# Variants of a minibinder against Protein C10

The target was Protein C10 from Pycnococcus provasolii.

Target sequence: MASAFPAAPGGLAPPPMPTLTKENALSALKEVNEVCNANAQKLETAKAMSMGADGKPDVMKVMMVGMPIALDLAKDILAKYGFPADQGGLLAFFAACKAHDTDDEIKELAKNMRDAFLPPEVAAMLTMMMGGMGGAPTMP

Starting binder sequence: MSEPLKEFLEEAKKEVPNPEERKIFLDKFNIFLNFVFALFADDADSPEERKEFRKRLDAFKKAVEKYLSQ

The two are predicted to dock like this:
């Protein structure tokens, strides 16, 4: 039998990729959104500190100032649901939630988390840095 | 290389002069890129556009890695 989980050879189980049921993804996203709402002022300040003088995101500041604050707020929830309490764990958490993107509530809560953590123009700035022909993503 | 990227990479070299720390910085940057584009790119793109974008993103990561290893 080829299993989705390799058996534990030599006494150490390989770590499974973190996954979430739809119910746990919804529960975790609600918890993250509650923490974001309870700390909205802190998150707004972090995003403002991540902006350059021209009103556009400063990528270095988003990475070194904004993201650590956002991660600190989410870390206990990441750990509760089996994800590393670091930036890779946050990415893995989002990926696990995205597996349920057909659920409108999960989709909306994930978007709210994105908007709480990241300046809205950060993707456009990164696209510009990639040497794009000025094809910044359309903002909603 | 775009002007904003060059400015960013020069700032990164000044902030992270130690090669060991630069490897850590690069790992964080690559994860950050994946995170941002995962959160934003799916809103507007067809499957073919996402695939092409991933190819561009991977090439970008390699260029950044090369620049920071100099």
């Amino acid at each position: 039998m080829a299993s989705a989980f390799p058996a534990a050879p030599g006494g150490l189980a390989p770590p499974p990729m973190p996954t979430l049921t739809k119910e746990n993804a919804l529960s975790a996203l609600k918890e993250v959104n509650e923490v974001c709402n309870a700390n909205a002022q802190k998150l707004e300040t972090a995003k403002a500190m991540s902006m350059g003088a021209d009103g556009k995101p400063d990528v270095m500041k988003v990475m070194m100032v904004g993201m650590p604050i956002a991660l600190d707020l989410a870390k206990d929830i990441l750990a509760k649901y089996g994800f590393p309490a670091d930036q890779g764990g946050l990415l893995a958490f989002f990926a696990a939630c995205k597996a349920h993107d057909t659920d409108d509530e999960i989709k909306e809560l994930a978007k709210n988390m994105r908007d709480a953590f990241l300046p809205p123009e950060v993707a456009a700035m990164l696209t510009m840095m990639m040497g794009g022909m000025g094809g910044a993503p359309t903002m909603p | 290389m775009s002007e904003p990227l060059k400015e960013f990479l020069e700032e990164a070299k000044k902030e992270v002069p130690n090669p060991e720390e630069r490897k850590i910085f690069l790992d964080k940057f690559n994860i950050f890129l994946n995170f941002v584009f995962a959160l934003f790119a799916d809103d507007a793109d067809s499957p073919e556009e996402r695939k092409e974008f991933r190819k561009r993103l991977d090439a970008f990561k390699k260029a950044v890695e090369k620049y920071l290893s100099q």

Nothing was measured in the laboratory; all structures and effects on binding were model predictions.

## Variant 1

As long as the binder carried Val16 to Phe and Arg56 to Ile, it was predicted to outbind the starting design. In a binder loop, Val16 had no steady contact, whereas Phe16 packed on target Met64, as binder Phe25 now did too. In helix 3, both Arg56 and Ile56 only grazed target Met130. Covering another nonpolar methionine probably helped, and both edits were carried forward.

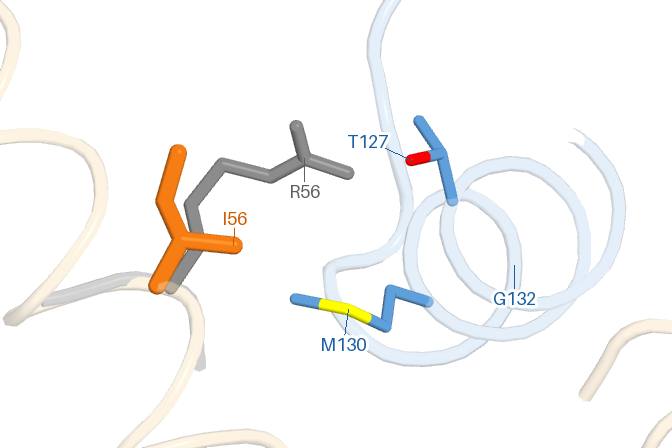
Arg56 to Ile, with the old side chain gray, the new one orange, and target Thr127, Met130 and Gly132 blue. The close-ups each come from a single predicted structure, whose polar contacts are dashed; the text counts only contacts that most of the models share.

## Variant 2

With Asp42 to Asn and Phe60 to Val in place, predicted binding fell far below the best design so far. Asn42, in helix 2, gained a hydrogen bond to target Lys98. In helix 3, Phe60 had covered target Met129, Met130 and Met133, but Val60 reached only Met130, which binder Phe53 and Leu57 stopped packing against. Valine may have been too small here. Neither edit was kept.

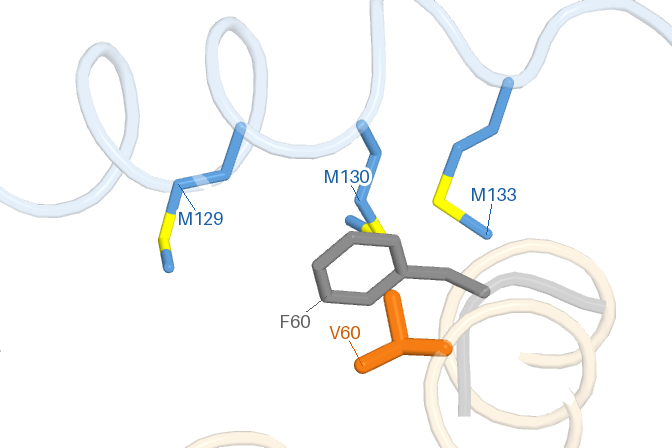
Phe60 to Val, with target Met129, Met130 and Met133.

## Variant 3

The variant with Phe8 to Leu and Leu39 to Arg was expected to bind far more weakly than the best design so far. No reliable pose emerged. Phe8, in helix 1, had rested on target Val59, Met60 and Met129, and Leu39, in helix 2, on target Phe94 and Arg114. Losing the ring or placing one arginine beside another could have been responsible. Both edits were dropped.

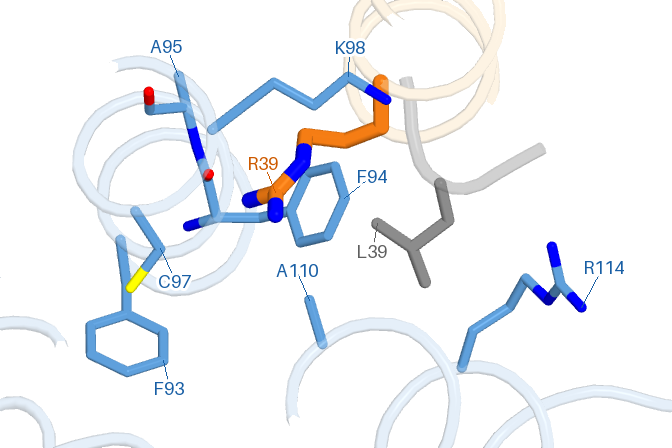
Leu39 to Arg, overlaid on the earlier pose, near target Phe94, Lys98 and Arg114.

## Variant 4

As long as Pro4 to Leu and Leu33 to Lys were included, the binder was predicted to underperform the best design so far. Leu4, in helix 1, preserved proline's contact with target Met128. In helix 2, Lys33 barely reached target Leu126, where leucine had packed, suggesting that a charge suited this nonpolar spot poorly. Binder Phe16 and Phe25 also lost target Met64. The edits were discarded.

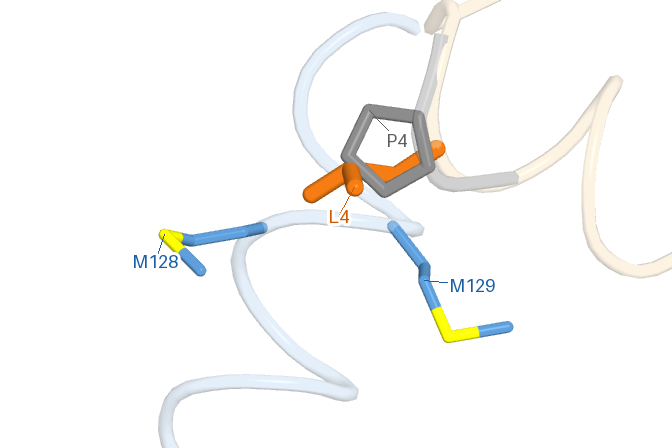
Pro4 to Leu, with target Met128 and Met129.

## Variant 5

With Glu11 to Leu and Phe25 to Tyr, modelled binding was far weaker than for the best design so far. The complex could not be placed with confidence. Glu11, in helix 1, had packed on target Met60 despite the like charge of target Asp58 nearby. Phe25, in helix 2, had lain against target Met60, Met63 and Met64, where a hydroxyl might be costly to bury. Neither edit was retained.

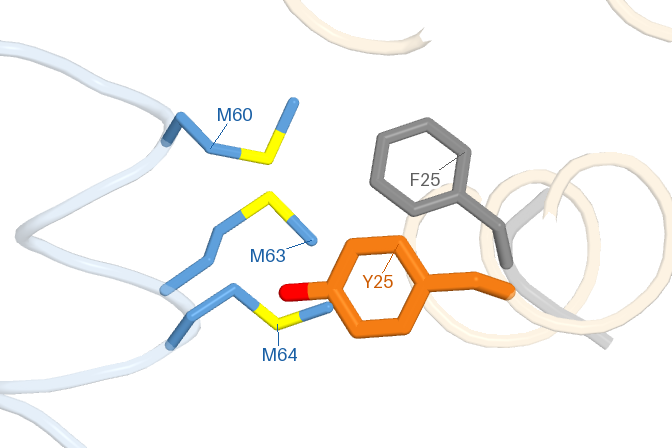
Phe25 to Tyr, overlaid on the earlier pose, with target Met60, Met63 and Met64.

## Variant 6

The variant combining Phe25 to His, Phe32 to Tyr, Ala38 to Gly and Phe60 to Ile was expected to bind far less tightly than the best design so far. Its pose was uncertain. In helix 2, Phe32 had packed on target Val62, Met63, Met67 and Leu126, and Ala38 on target Phe94. More polar rings at binder positions 25 and 32, or a helix loosened by glycine, were plausible causes. All four edits were dropped.

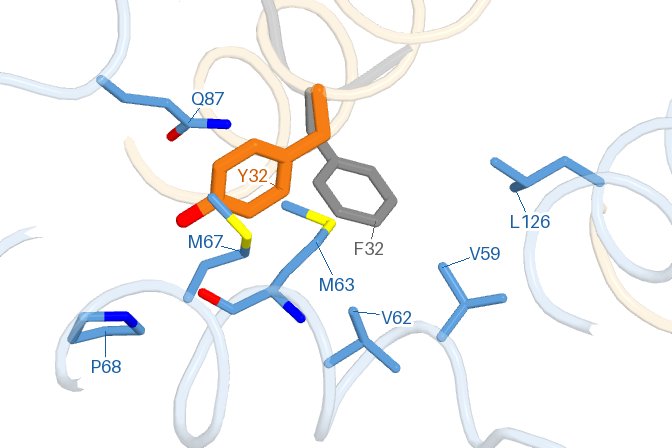
Phe32 to Tyr, overlaid on the earlier pose, among target Val62, Met63, Met67 and Leu126.

## Variant 7

As long as it contained Ser2 to Ala, Phe8 to Ala, Phe29 to Met and Asp42 to Glu, the binder was predicted to trail the best design so far by a wide margin. No dependable pose was found. Binder Ser2, near the N-terminus, and Asp42 had made only glancing contacts, while Phe29, in helix 2, had packed on target Met63. Removing the Phe8 ring probably sacrificed the most packing. None of the edits was kept.

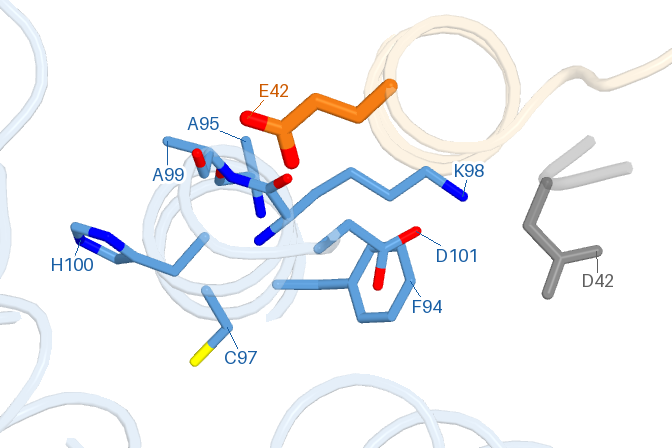
Asp42 to Glu, overlaid on the earlier pose, near target Lys98 and Asp101.

## Variant 8

With Asn34 to Glu and Phe35 to Met in place, the binder was predicted to outbind the best design so far. In helix 2, Glu34 retained the contact with target Leu91. Met35 kept phenylalanine's contacts with target Met67, Leu90 and Leu91, and exchanged target Leu118 for Phe94. Binder Phe32 and Val36 gained target Val122, and the backbone of binder Leu39 hydrogen-bonded to target Arg114. Flexible methionine may have seated the helix better, though it was not tried alone. Both edits were carried forward.

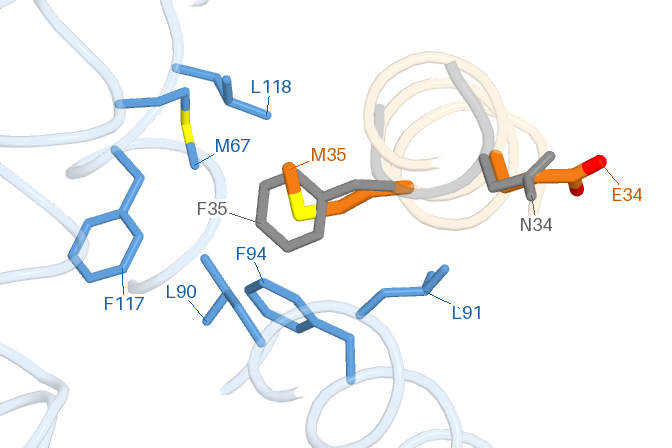
Phe35 to Met and Asn34 to Glu, with target Met67, Leu90, Leu91 and Phe94.

## Variant 9

The variant with Phe8 to Tyr and Phe37 to Ile was expected to bind far more weakly than the best design so far. Tyr8 kept the contacts with target Val59, Met60 and Met129, but brought a hydroxyl to a nonpolar patch. In helix 2, Phe37 had packed on target Leu126 and Met130, and Ile37 reached neither. Either change could have been costly, and both were discarded.

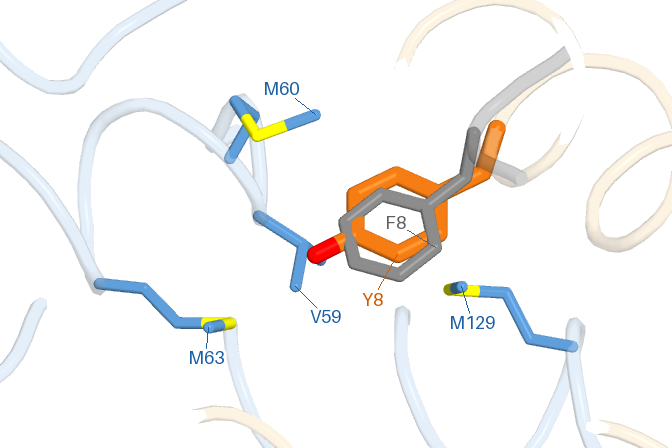
Phe8 to Tyr, with target Val59, Met60, Met63 and Met129.

## Variant 10

As long as Pro4 to Met and Phe32 to Leu were present, predicted binding lagged behind the best design so far. Met4 packed on target Met125, Met128 and Met129, improving on proline's light touch. Leu32, however, kept only target Leu126, giving up Val62, Met63, Met67 and Val122. The loss of this central ring probably outweighed the gain at the edge. Neither edit was retained.

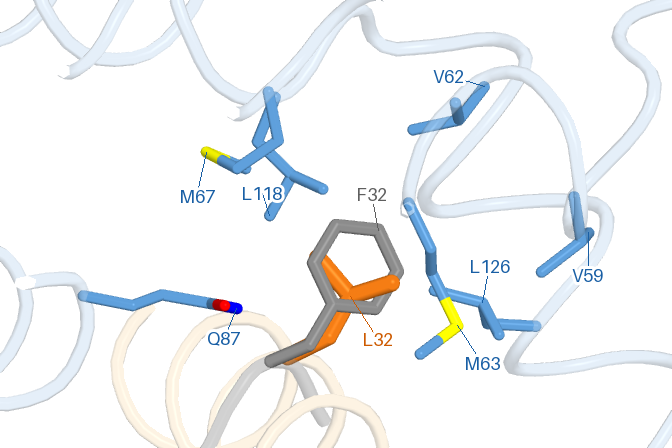
Phe32 to Leu, with target Val62, Met63, Met67 and Leu126.

## Variant 11

With Phe29 to Leu, Leu39 to Asn, Phe40 to Tyr and Glu52 to Arg, computed binding was far poorer than for the best design so far. The pose was unresolved. Phe40, in helix 2, had packed on target Arg114, Leu118, Pro120, Val122 and Ala123, whereas Glu52, in helix 3, had no steady partner. Added polarity at binder positions 39 and 40 may have disrupted this largely nonpolar packing. All four edits were dropped.

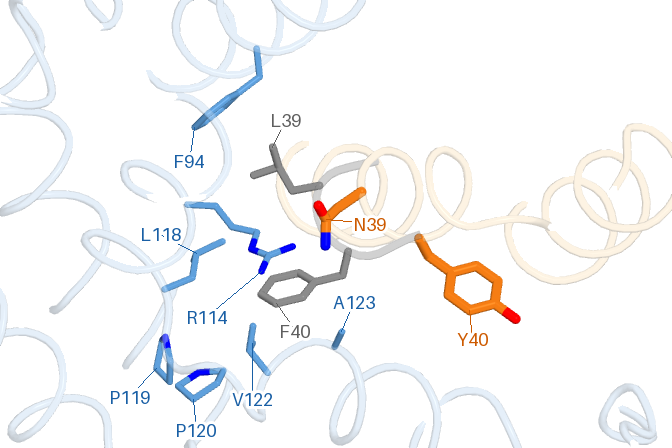
Phe40 to Tyr and Leu39 to Asn, overlaid on the earlier pose, with target Phe94, Arg114, Leu118 and Pro120.

## Variant 12

The variant with Glu7 to Lys and Phe60 to Ile was expected to bind about as tightly as the best design so far. Binder position 7, in helix 1, made no steady contact with either charge. Ile60 kept target Met130 and traded Met129 and Met133 for Leu126, suggesting that a sizeable aliphatic side chain could replace the ring. The edits were not carried forward.

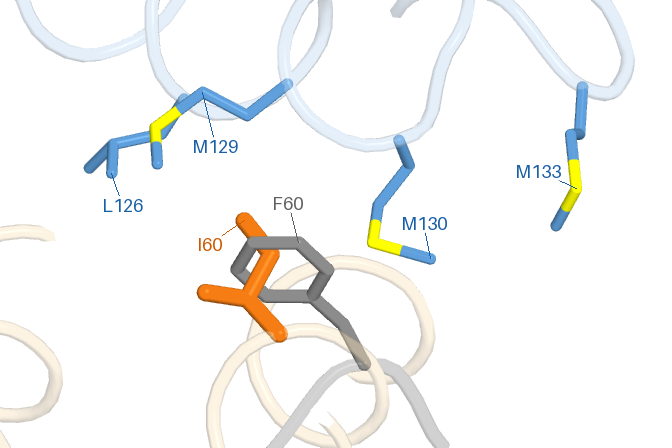
Phe60 to Ile, with target Leu126, Met129, Met130 and Met133.

## Variant 13

As long as Ala59 to Leu and Phe60 to Met were included, the binder was predicted to track the best design so far closely. Position 59, in helix 3, only brushed the target before and after. Met60, like Ile60, packed on target Leu126 and Met130, again suggesting that nonpolar bulk mattered more than aromaticity. Neither edit was adopted.

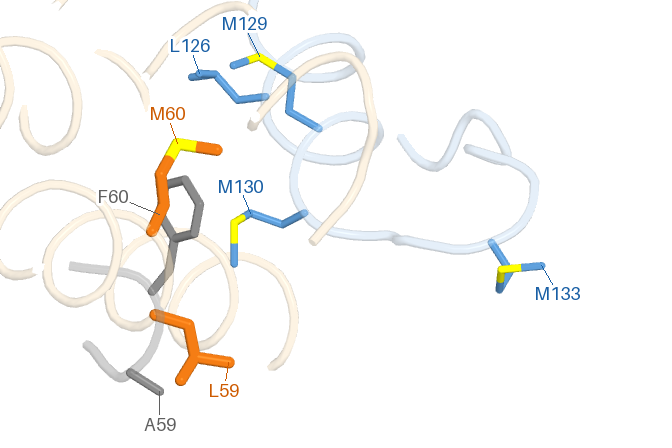
Phe60 to Met and Ala59 to Leu, with target Leu126, Met129, Met130 and Met133.

## Variant 14

With Phe16 to Leu and Phe60 to Asn in place, modelled binding dropped far below the best design so far. Leu16 lost what had become a marginal contact with target Met64. Asn60 packed on target Met130 and hydrogen-bonded to its backbone, but left target Met129 and Met133. That bond probably could not repay the lost nonpolar packing. Both edits were discarded.

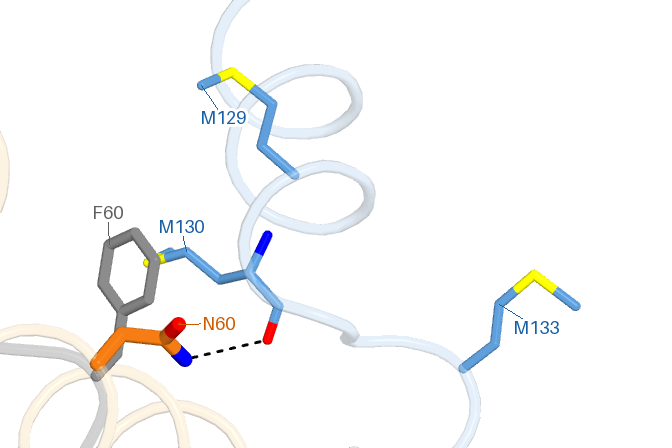
Phe60 to Asn, with target Met129, Met130 and Met133.

## Variant 15

The variant combining Asp27 to Asn, Ala38 to Val, Ala44 to Phe and Ala59 to Ser was expected to bind more tightly than the best design so far. Ala38 had only grazed target Lys98, whereas Val38 packed on target Phe94 and hydrogen-bonded to Lys98 through its backbone. In the loop after helix 2, Phe44 reached target Pro137, where alanine had no steady contact. Binder positions 27, in helix 2, and 59 made little or no contact before or after. The added nonpolar packing probably helped, although no edit was isolated. All four were carried forward.

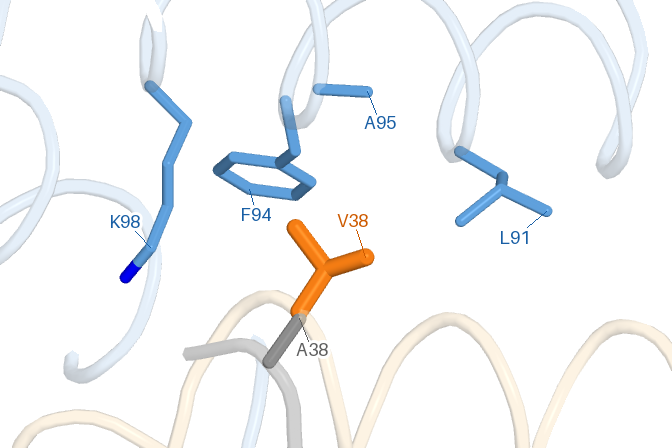
Ala38 to Val, with target Leu91, Phe94, Ala95 and Lys98.

## Variant 16

As long as it carried Ser2 to Pro, Phe32 to Arg, Phe40 to Leu and Leu57 to Met, the binder was predicted to fall far short of the best design so far. The pose shifted. Pro2 lost serine's hydrogen bond to the target Met129 backbone. Arg32 hydrogen-bonded to target Gln87 and the Met63 backbone, but put a charge among methionines, probably at a cost. Leu40 traded the ring's broad contacts for target Leu118 alone, and position 57, in helix 3, moved from target Leu126 to Met130. None of the edits was kept.

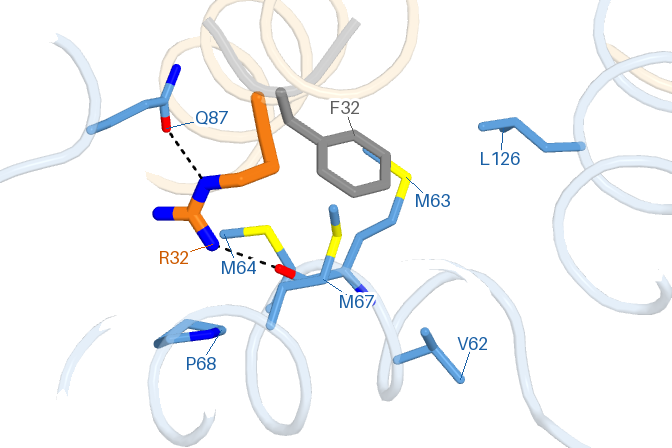
Phe32 to Arg, with target Val62, Met63, Met67 and Gln87.

## Variant 17

With Glu11 to Leu and Asp42 to Arg, predicted binding was far weaker than for the best design so far. Leu11 still packed on target Met60 and removed the like charge beside target Asp58. Arg42 packed on target Asp101 but forfeited aspartate's salt bridge with target Lys98. That loss may have mattered more than relieving repulsion, and binder Ser2, Pro4 and Leu5 also lost packing. Both edits were dropped.

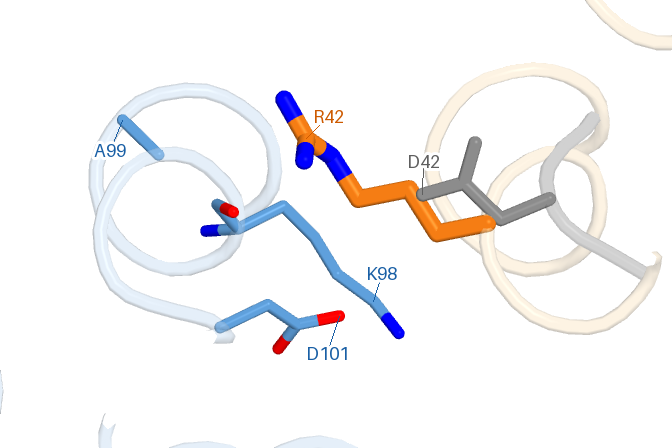
Asp42 to Arg, with target Lys98, Ala99 and Asp101.

## Variant 18

The variant with Lys28 to Met and Glu49 to Gly was expected to bind far more weakly than the best design so far. Position 28, in helix 2, kept its backbone hydrogen bond to target Gln87. Gly49, in helix 3, lost only faint contacts with target Pro137 and Thr138. The binder's N-terminal packing thinned again, but the contacts did not explain so large a decline. Neither edit was retained.

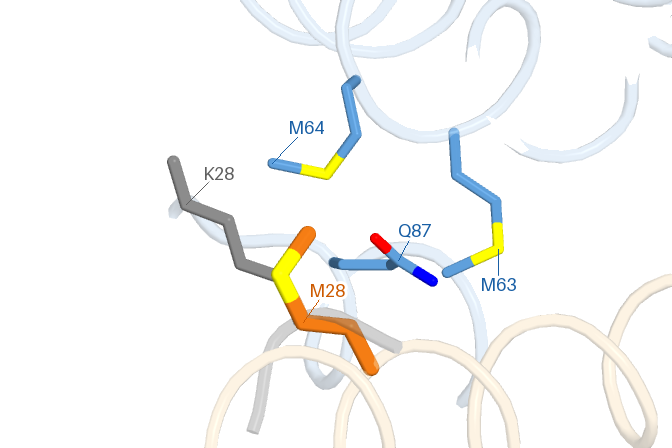
Lys28 to Met, with target Met63, Met64 and Gln87.

## Variant 19

As long as Leu5 to Met, Phe25 to Ile, Glu49 to Arg and Glu52 to Ala were included, the binder was predicted to underperform the best design so far. Met5, in helix 1, preserved packing on target Met129 and Met130. Arg49 gained a hydrogen bond to the target Ala136 backbone, and Ala52 a contact with target Met133. Ile25 kept target Met64 but lost Met60 and Met63, the likeliest cost. The edits were discarded.

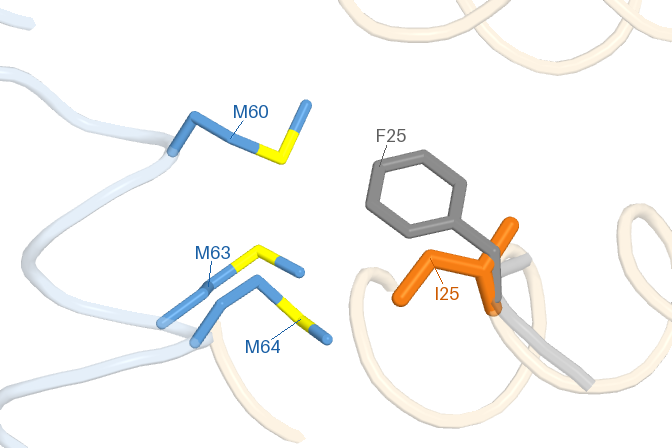
Phe25 to Ile, with target Met60, Met63 and Met64.

## The resulting design

Variant 15, which included the edits of variants 1 and 8, was the best overall. It was predicted to bind far better than the starting design, with a confidently modelled interface.

Final binder sequence: MSEPLKEFLEEAKKEFPNPEERKIFLNKFNIFLEMVFVLFADDFDSPEERKEFRKILDSFKKAVEKYLSQ

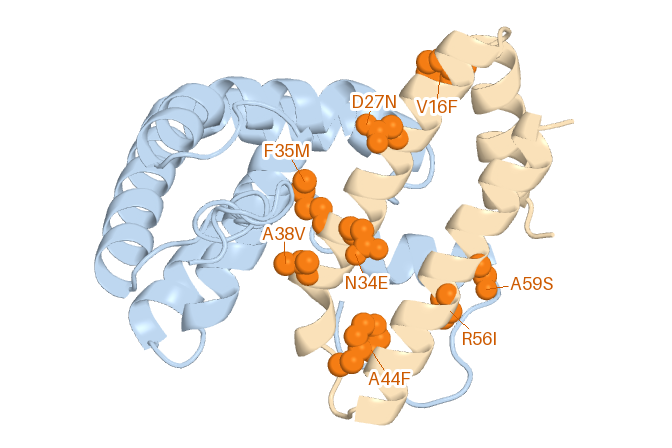
The final complex, with the target pale blue, the binder pale orange and side chains that differ from the start as orange spheres.

## What the predictions favored

Because edits always came in groups, preferences at single positions remained inferences. The predictions favored broad nonpolar coverage of the target's methionine-rich helices. Binder Phe8, Phe25, Phe29 and Phe32 covered the patch from target Val59 to Met67, and every variant replacing one of them was predicted to bind more weakly. Binder position 60, facing target Leu126 and Met130, accepted Phe, Ile or Met, while variants with Val or Asn fared poorly.

Further along helix 2, the favored designs placed Met35, Val38 and Leu39 against target Phe94, and Phe40 against target Arg114 and Pro120. Binder Asp42 and Asp43 formed salt bridges with target Lys98 and Arg114, respectively, while Phe16 and Phe44 extended packing from the loops.

The predictions argued against shrinking the central rings, adding hydroxyls or charges to nonpolar contacts, and replacing binder Asp42. New hydrogen bonds did not appear to compensate for lost hydrophobic packing.